User: The target is a probable bacterial nicotinate-nucleotide adenylyltransferase.

Target sequence: MSRAVGVLGGAFNPPHLGHLLLAQAAIESLELDEIVLVPTGIAPHKRIDPEPGAKLRLEMVGRAVADEERMRASALEVDRDGPSFAYRTLELLADELPGSDLTFVMGADVAAGLRDWRRPERVLELARIAIAERPGLAHSDVDPVLAKLGARSGAAVVEMPALDVSSSMIRERIAKGRAVRWLVPDPVADLIAEHGLYGAGSPAAPAGARSSR

Starting nanobody, numbered sequentially along the chain: QVQLVESGGGLVQAGDSLRVSCAGSGFTFSIYAMGWFRQAPGKEREFVASIDYDDNIDYADSVRGRFTISRDNAESMMYLQMNSLKPEDTAVYYCAATRGPGEGYGYEEAYHYWGQGTQVTVSS

The predicted pose of the binder on its target:
């Protein structure tokens, strides 16, 4: 009896409604027993200034999903050195969850670039791919990539409403002193405020270089 | 067909500022993570700064507070504003790009595409 386990990677800086909706929709569309949210260990900051490191992002994810038994945060990438390649994350999860059927959940735009990942054939050996489609990027854009890499099947589709929320939009709102209620869970907003993240409560929060998005 | 071309390098004095640029073509800028690396003569190439597709930014400790990475997705440009330059900042500066999720963008092996580099020389 294998468990169906979804895997959702990301920076979660901060985690937000878009991540949670994707996770919930993946559980429903794929009939998952659980989904594991894996914060990346993006180069830990040796910090003099307040900035969320991987451990604080892990805590935010844990608080975001605390009330949902089918969702959990994993410290797997946070507790190790080196780059956070997807194939390695999946190897570690397979070792942690032997006999589970792993499905790697992502946006269609991410999956379309799969051939550019480190060891993409290994990713496909360890997990199936499920995608949330984007405007102009459907499973029909992803399935040829998967077939070329030797996948046994095309991508599964996670059905969800279109939702255009990003962590960078949320960080910008916080820096401007604007509310993020309804964009992040209240426990996440509380933790952001408690630690002064992203310029919360600061009149002179540093503005990062802005880019057009 | 992804292409990256750096520009804006040159010779400057210690304490000066300089901005280097990276022009991208053949891809949709907003869905890539991008970075700056540098290589001084006789040294290994080292990480300088990165910006992912969600604008998560990281810097090497040696440049934090002095350098600023940014990008303009509409113009397919990435920038590195370098302030308070020191002679040890002398290097060839490379831009790099990748679509890999959950990648360690402070590590050069995360990047699939590379430019040819632009020389920055800081004299005392």
């Amino acid at each position: 009896m294998s468990r169906a386990v979804g895997v959702l990677g990301g920076a979660f800086n901060p985690p937000h409604l878009g991540h949670l909706l994707l996770a919930q929709a993946a559980i429903e569309s794929l009939e998952l027993d659980e989904i594991v949210l894996v914060p990346t260990g993006i180069a830990p900051h040796k910090r003099i200034d307040p900035e969320p490191g991987a451990k604080l992002r892990l805590e935010m994810v844990g608080r975001a999903v605390a009330d949902e038994e089918r969702m959990r945060a994993s410290a797997l990438e946070v507790d190790r050195d080196g780059p956070s390649f997807a194939y390695r994350t999946l190897e570690l999860l397979a070792d942690e969850l032997p006999g589970s059927d792993l499905t790697f959940v992502m946006g269609a735009d991410v999956a379309a670039g799969l051939r550019d990942w480190r060891r993409p054939e290994r990713v496909l050996e360890l997990a199936r791919i499920a995608i949330a489609e984007r405007p102009g990027l459907a499973h029909s854009d992803v399935d040829p990539v998967l077939a070329k890499l030797g996948a046994r099947s095309g991508a599964a589709v996670v059905e969800m409403p279109a939702l255009d929320v990003s962590s960078s939009m949320i960080r910008e709102r916080i820096a401007k002193g604007r509310a993020v209620r309804w964009l992040v869970p209240d426990p996440v907003a509380d933790l952001i405020a408690e630690h002064g993240l992203y310029g919360a409560g600061s009149p002179a929060a540093p503005a990062g270089a802005r880019s057009s998005r | 067909q992804v292409q990256l071309v750096e520009s804006g390098g040159g010779l400057v004095q210690a304490g000066d500022s300089l901005r280097v640029s990276c022009a991208g073509s053949g891809f949709t800028f907003s869905i890539y993570a991008m970075g700056w690396f540098r290589q001084a003569p006789g040294k290994e190439r080292e990480f300088v700064a990165s910006i992912d597709y969600d604008d998560n930014i990281d810097y090497a400790d040696s440049v934090r507070g002095r350098f600023t990475i940014s990008r303009d997705n509409a113009e397919s440009m990435m920038y590195l504003q370098m302030n308070s330059l020191k002679p040890e900042d002398t290097a060839v500066y490379y831009c790099a790009a990748t679509r890999g999720p959950g990648e360690g963008y402070g590590y050069e092996e995360a990047y699939h595409y590379w430019g040819q580099g632009t020389q920055v020389t800081v004299s005392s």

Reply: All structures and outcomes here are predictions from a structural model, unverified by measurement.

User: Does the S30N/P101V/G102Q variant gain or lose affinity compared with the starting design, our initial reference?

Reply: It is predicted to lose a great deal. In the reference, Ser30 in the binder's CDR1 has no stable contact, while in CDR3 Pro101 rests against target Trp117 and Gly102 grazes target Thr40 and Ser84. The variant cannot be placed reliably on the target, and no single mutation can be blamed.

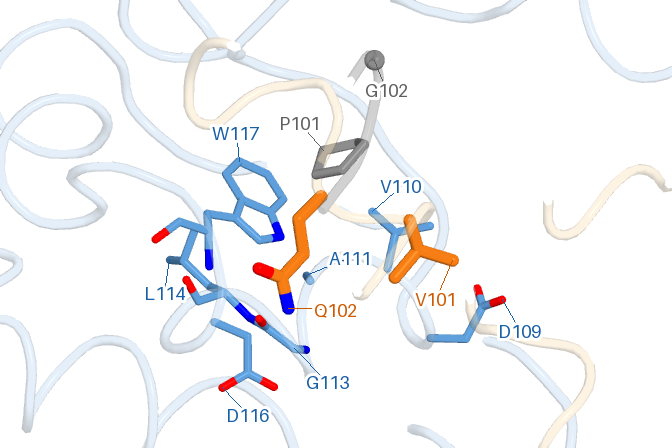
P101V/G102Q laid onto the reference pose near target Val110 and Trp117, with old side chains gray, new ones orange and target residues blue. Only one of the repeated predictions is pictured each time, with dashes for its possible hydrogen bonds; a bond that most other predictions lack is treated as absent in the text.

User: Does Y105A compromise binding?

Reply: No, it is a predicted improvement and becomes the reference. Neither tyrosine nor alanine at this CDR3 position holds a steady contact with the target, so the contacts don't explain the gain.

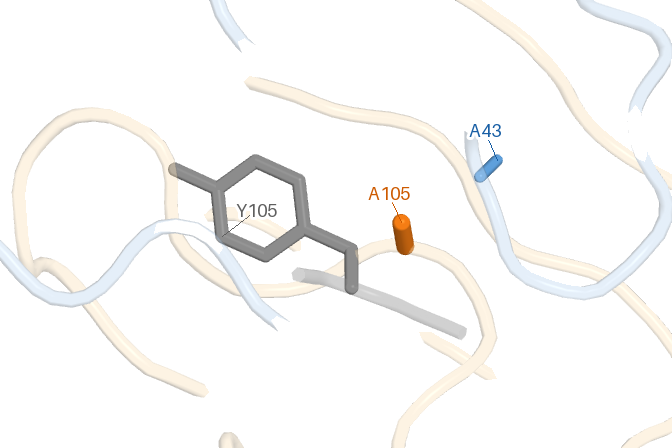
Y105A with target Ala43.

User: Could Y107W boost binding?

Reply: No, it is predicted to reduce binding sharply, and we keep Tyr107. This CDR3 residue lies against the target's loop residues Pro44, Gly82 and Pro83, and hydrogen-bonds to the Gly82 backbone. With tryptophan, no dependable binding pose emerges. The larger ring lacks tyrosine's hydroxyl and may fit poorly between these loops.

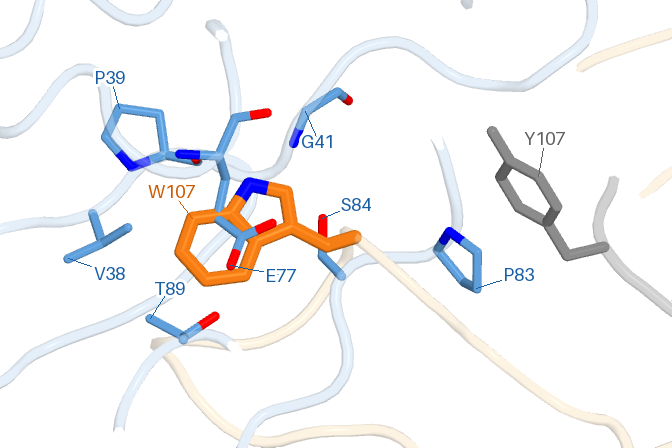
Y107W laid onto the reference pose near target Pro39, Gly41, Pro83 and Ser84.

User: Is the R99A variant expected to keep, gain or lose binding?

Reply: It is expected to gain binding, and it becomes the reference. Arg99 in CDR3 leans on target Gly113, whereas alanine sits against the helix residue Asp116. The gain comes despite a lost backbone hydrogen bond between binder Ile57 and target Asp49. A short side chain may let the loop settle more comfortably against the helix.

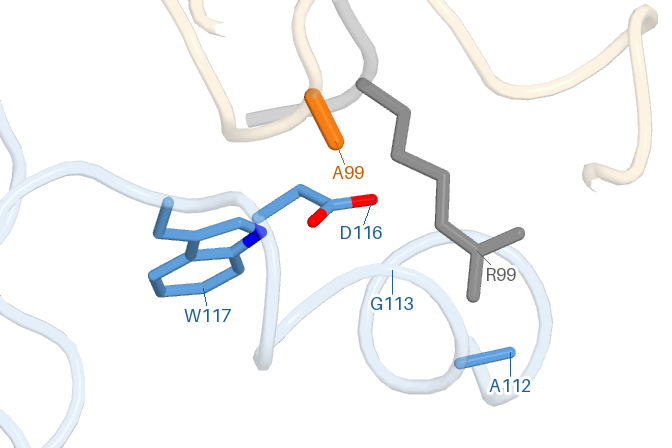
R99A with target Ala112, Gly113, Asp116 and Trp117.

User: Is it true that A99W binds more poorly than the reference?

Reply: Yes, by prediction, so Ala99 stays. Tryptophan keeps the contact with target Asp116 and reaches Ala112 and Gly113. Binder Asn56 also meets target Ile48, and binder Ile57 regains target Asp49. These extra contacts don't bring a better result. Since alanine outperforms both arginine and tryptophan, I infer that this spot suits a small residue.

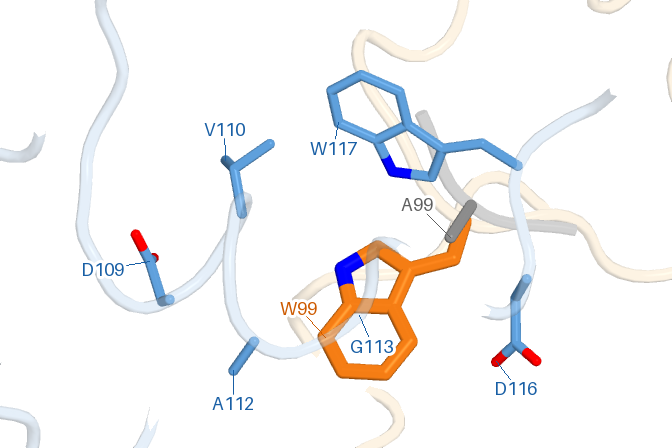
A99W with target Ala112, Gly113 and Asp116.

User: Does the A110L variant gain or lose affinity?

Reply: It loses predicted affinity and is set aside. Ala110 in CDR3 touches target Phe85. Leucine adds target Pro83, and binder Pro101 picks up target Ala86. However, binder Glu103 leaves Phe85, and binder Tyr107 loses its hydrogen bond to target Gly82. The added bulk seems to unsettle its neighbors.

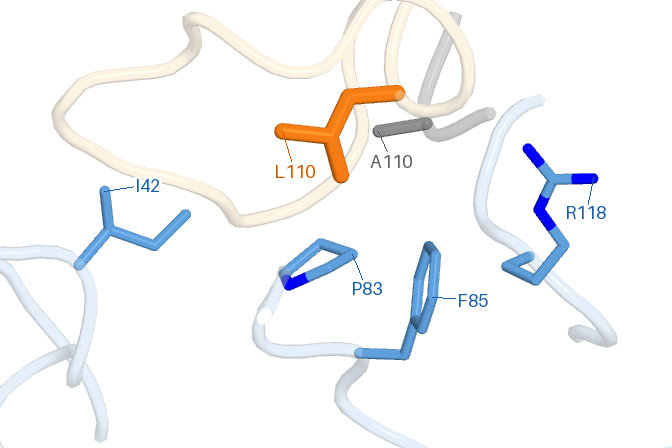
A110L with target Pro83 and Phe85.

User: Does N56D compromise binding?

Reply: Yes, severely in the model, so Asn56 stays. This CDR2 residue hydrogen-bonds to target Asn13 and Arg171. Aspartate keeps the Asn13 bond and forms a salt bridge with Arg171, but it also puts a negative charge near target Glu51. Binder Asp58 loses its contact with target His45 as well. Repulsion from Glu51 plausibly outweighs the salt bridge, a cost the neutral amide avoids.

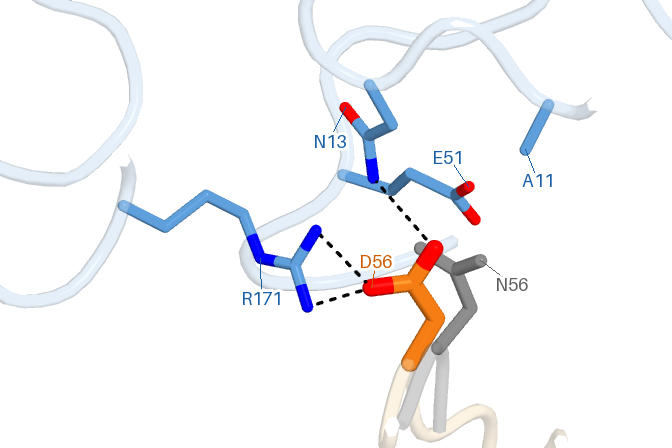
N56D with target Asn13, Glu51 and Arg171.

User: Could P101D strengthen binding?

Reply: No, it is expected to weaken it, and Pro101 is kept. In the reference, the proline nestles against target Val110 and Trp117, while aspartate retains only Trp117. A carboxylate is probably a poor match for this hydrophobic patch, where it would have to give up bound water.

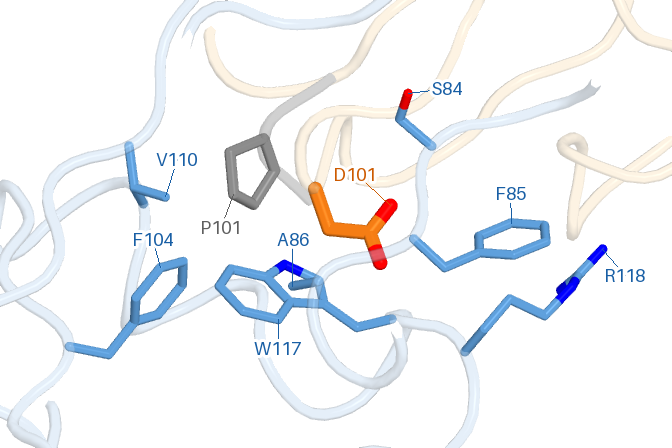
P101D with target Phe104, Val110 and Trp117.

User: Should the D58E variant keep, gain or lose binding?

Reply: It is predicted to keep it, and the reference is unchanged. Asp58 in CDR2 rests against target His45, whereas glutamate only brushes target Ile42, Ala43 and Pro44. Lengthening the acid apparently offers little to this largely nonpolar stretch of loop.

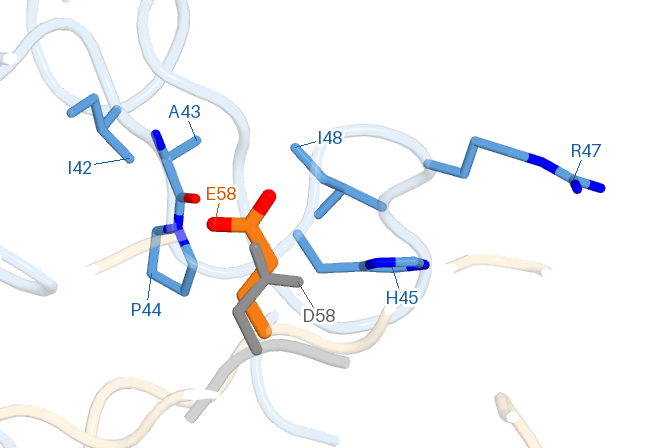
D58E with target Ile42, Ala43, Pro44 and His45.

User: Is D58L a weaker binder than the reference?

Reply: No, it is predicted to bind more strongly and becomes the reference. Leucine exchanges the contact with target His45 for one with Ala43, and binder Phe47 also leaves His45. Binder Ile57 now lies against target Asp49 with a backbone hydrogen bond, and binder Gly102 forms another with target Ser84. A hydrophobic side chain seems to suit this loop better than either acid.

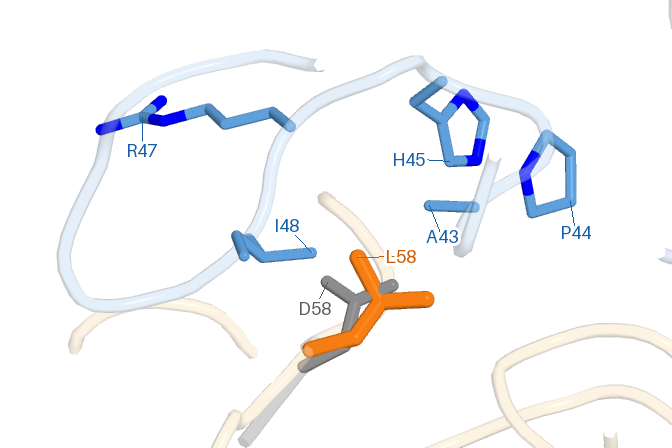
D58L with target Ala43, His45 and Ile48.

User: Does the P101S variant gain or lose affinity?

Reply: It loses affinity in the model and is not carried forward. Pro101 in the reference touches target Phe104 and Trp117, while serine only skims target Ser84, and the binder shifts position. Binder Arg64 and Glu103 find new contacts, but the backbone bonds from binder Ile57 and Gly102 disappear. A small polar residue probably leaves the hydrophobic patch unfilled.

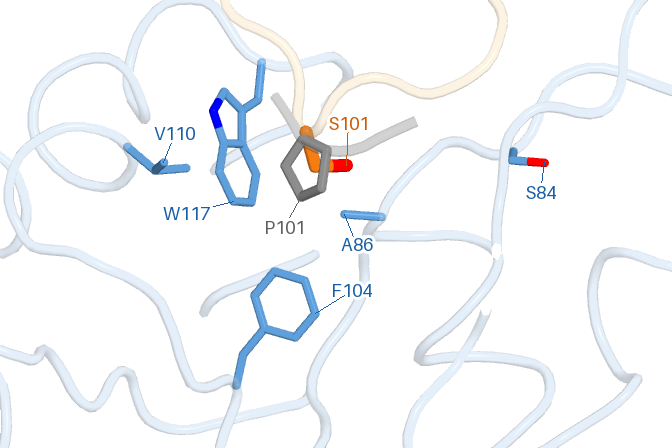
P101S with target Ser84, Phe104 and Trp117.

User: Does Y113W compromise binding?

Reply: No, it is predicted to match the reference, which stays as it is. Tyr113 in CDR3 lies against target Asp116 and hydrogen-bonds to it, while tryptophan keeps only the packing. Binder Tyr32 also loses Asp116, and binder Ile57 loses its backbone bond. In return, binder Asn56, Pro101 and Glu103 engage target Ile42, Val110 and Ser84, respectively. The changes appear to balance out.

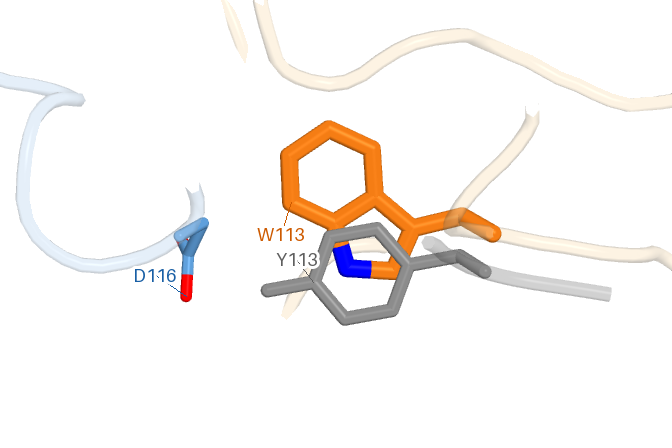
Y113W with target Asp116.

User: Could D55S boost binding?

Reply: No, computed binding stays level, so the reference stands. Asp55 in CDR2 touches target Ser168 and hydrogen-bonds through its own backbone to target Arg171. Serine drops the Ser168 contact but keeps that bond, which suggests the backbone does the useful work here.

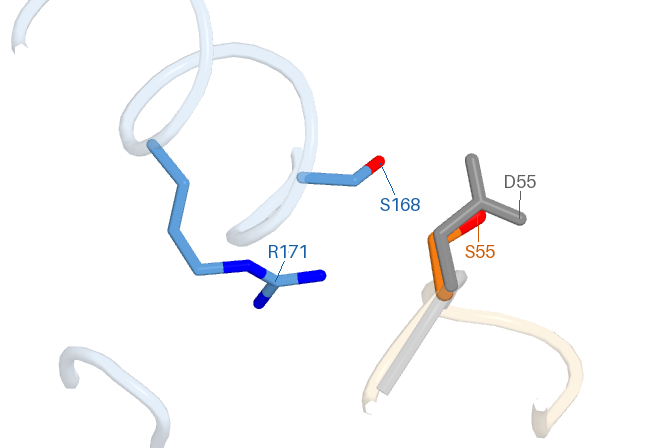
D55S with target Ser168 and Arg171.

User: Is the P101W variant expected to keep, gain or lose binding?

Reply: It is expected to keep it, and Pro101 remains. Tryptophan preserves the contacts with target Phe104 and Trp117 and extends to Gly9, Gly10 and Val110, though binder Gly102 loses its backbone bond to target Ser84. With aspartate and serine both faring worse, the patch appears to want a nonpolar ring, but a larger one brings no net benefit.

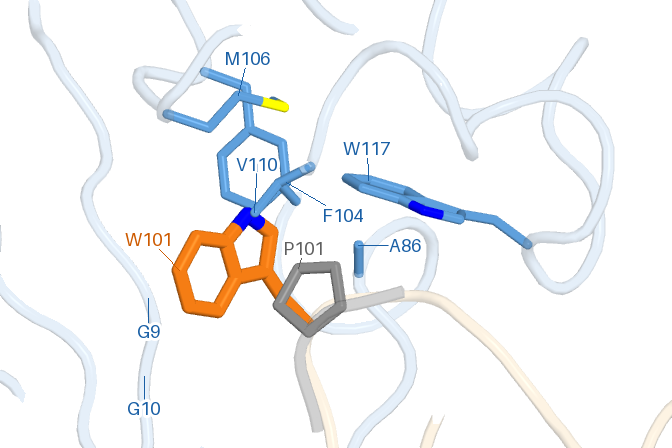
P101W with target Gly9, Gly10, Phe104, Val110 and Trp117.

User: Does Y32H/D55R/Y113W bind more poorly than the reference?

Reply: No, it is predicted to bind more strongly and becomes the reference. Tyr32 in CDR1 packs against and hydrogen-bonds to target Asp116, whereas histidine has no lasting contact. Arg55 gives up target Ser168 but keeps the backbone bond to Arg171, and Trp113 touches Asp116 without tyrosine's hydrogen bond.

Elsewhere, binder Asn56, Pro101 and Gly102 engage target Ile42, Val110 and Thr40, respectively. Binder Ile57 leaves target Asp49, and binder Arg64 no longer sits near the similarly charged target Arg47. Y113W alone made little difference, and the gain can't be assigned to any one mutation.

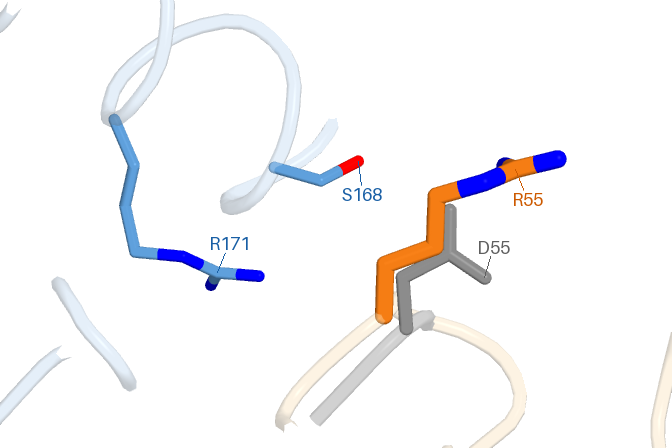
D55R with target Ser168 and Arg171.

User: Does the R55W variant gain or lose affinity?

Reply: Neither; predicted affinity is conserved, and Arg55 stays. Tryptophan makes the same backbone hydrogen bond to target Arg171 as arginine does. That bond survives with every residue tried here, which probably explains why the position is so tolerant.

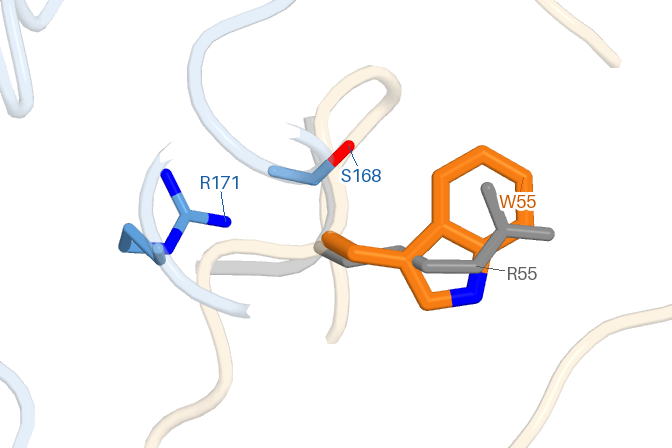
R55W with target Ser168 and Arg171.

User: Which design is best overall?

Reply: The best carries Y32H/D55R/D58L/R99A/Y105A/Y113W. It is predicted to bind far better than the starting nanobody, and its interface is modelled with confidence.

Final sequence: QVQLVESGGGLVQAGDSLRVSCAGSGFTFSIHAMGWFRQAPGKEREFVASIDYDRNILYADSVRGRFTISRDNAESMMYLQMNSLKPEDTAVYYCAATAGPGEGAGYEEAYHWWGQGTQVTVSS

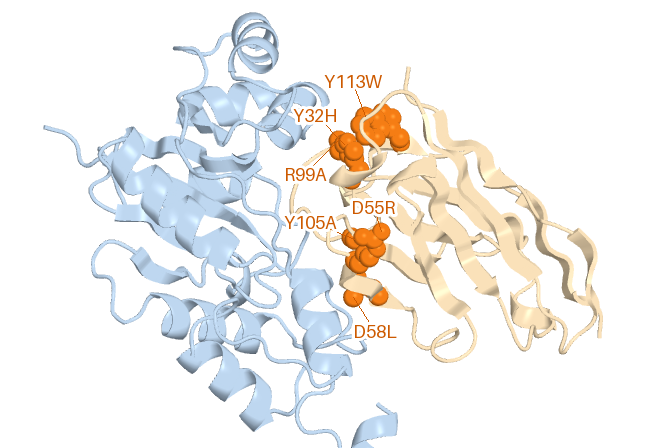
The final complex, with the target pale blue, the binder pale orange and side chains that differ from the start as orange spheres.

User: What does this target want from a binder?

Reply: In CDR2, the predictions favor polar partners for the target's Asn13, Ser167, Ser168 and Arg171. Binder Asp54, never mutated here, hydrogen-bonds to both serines and forms a salt bridge with Arg171. Neutral Asn56 links Asn13 and Arg171, while position 55 contributes its backbone and accepts varied side chains. Position 58 does best with hydrophobic leucine, which ends up against target Ile42, Ala43 and Ile48.

In CDR3, they favor Tyr107, packed between the target's Ile42–Pro44 and Asp81–Pro83 loops and hydrogen-bonded to Asp81 and Gly82. Position 101 needs a nonpolar ring against target Val110 and Trp117, and position 113 takes either tyrosine or tryptophan against target Asp116. Alanine is preferred at 99, 105 and 110. The loop also binds through its backbone, with binder Gly102 reaching target Thr40, Glu103 reaching Ser84, Ala105 and Gly106 reaching Ile42, and Glu109 reaching Arg118.

The predictions argue against a negative charge at 56, aspartate or serine at 101, tryptophan at 107, and bulk at 99 or 110, even where the larger side chain touches more of the target.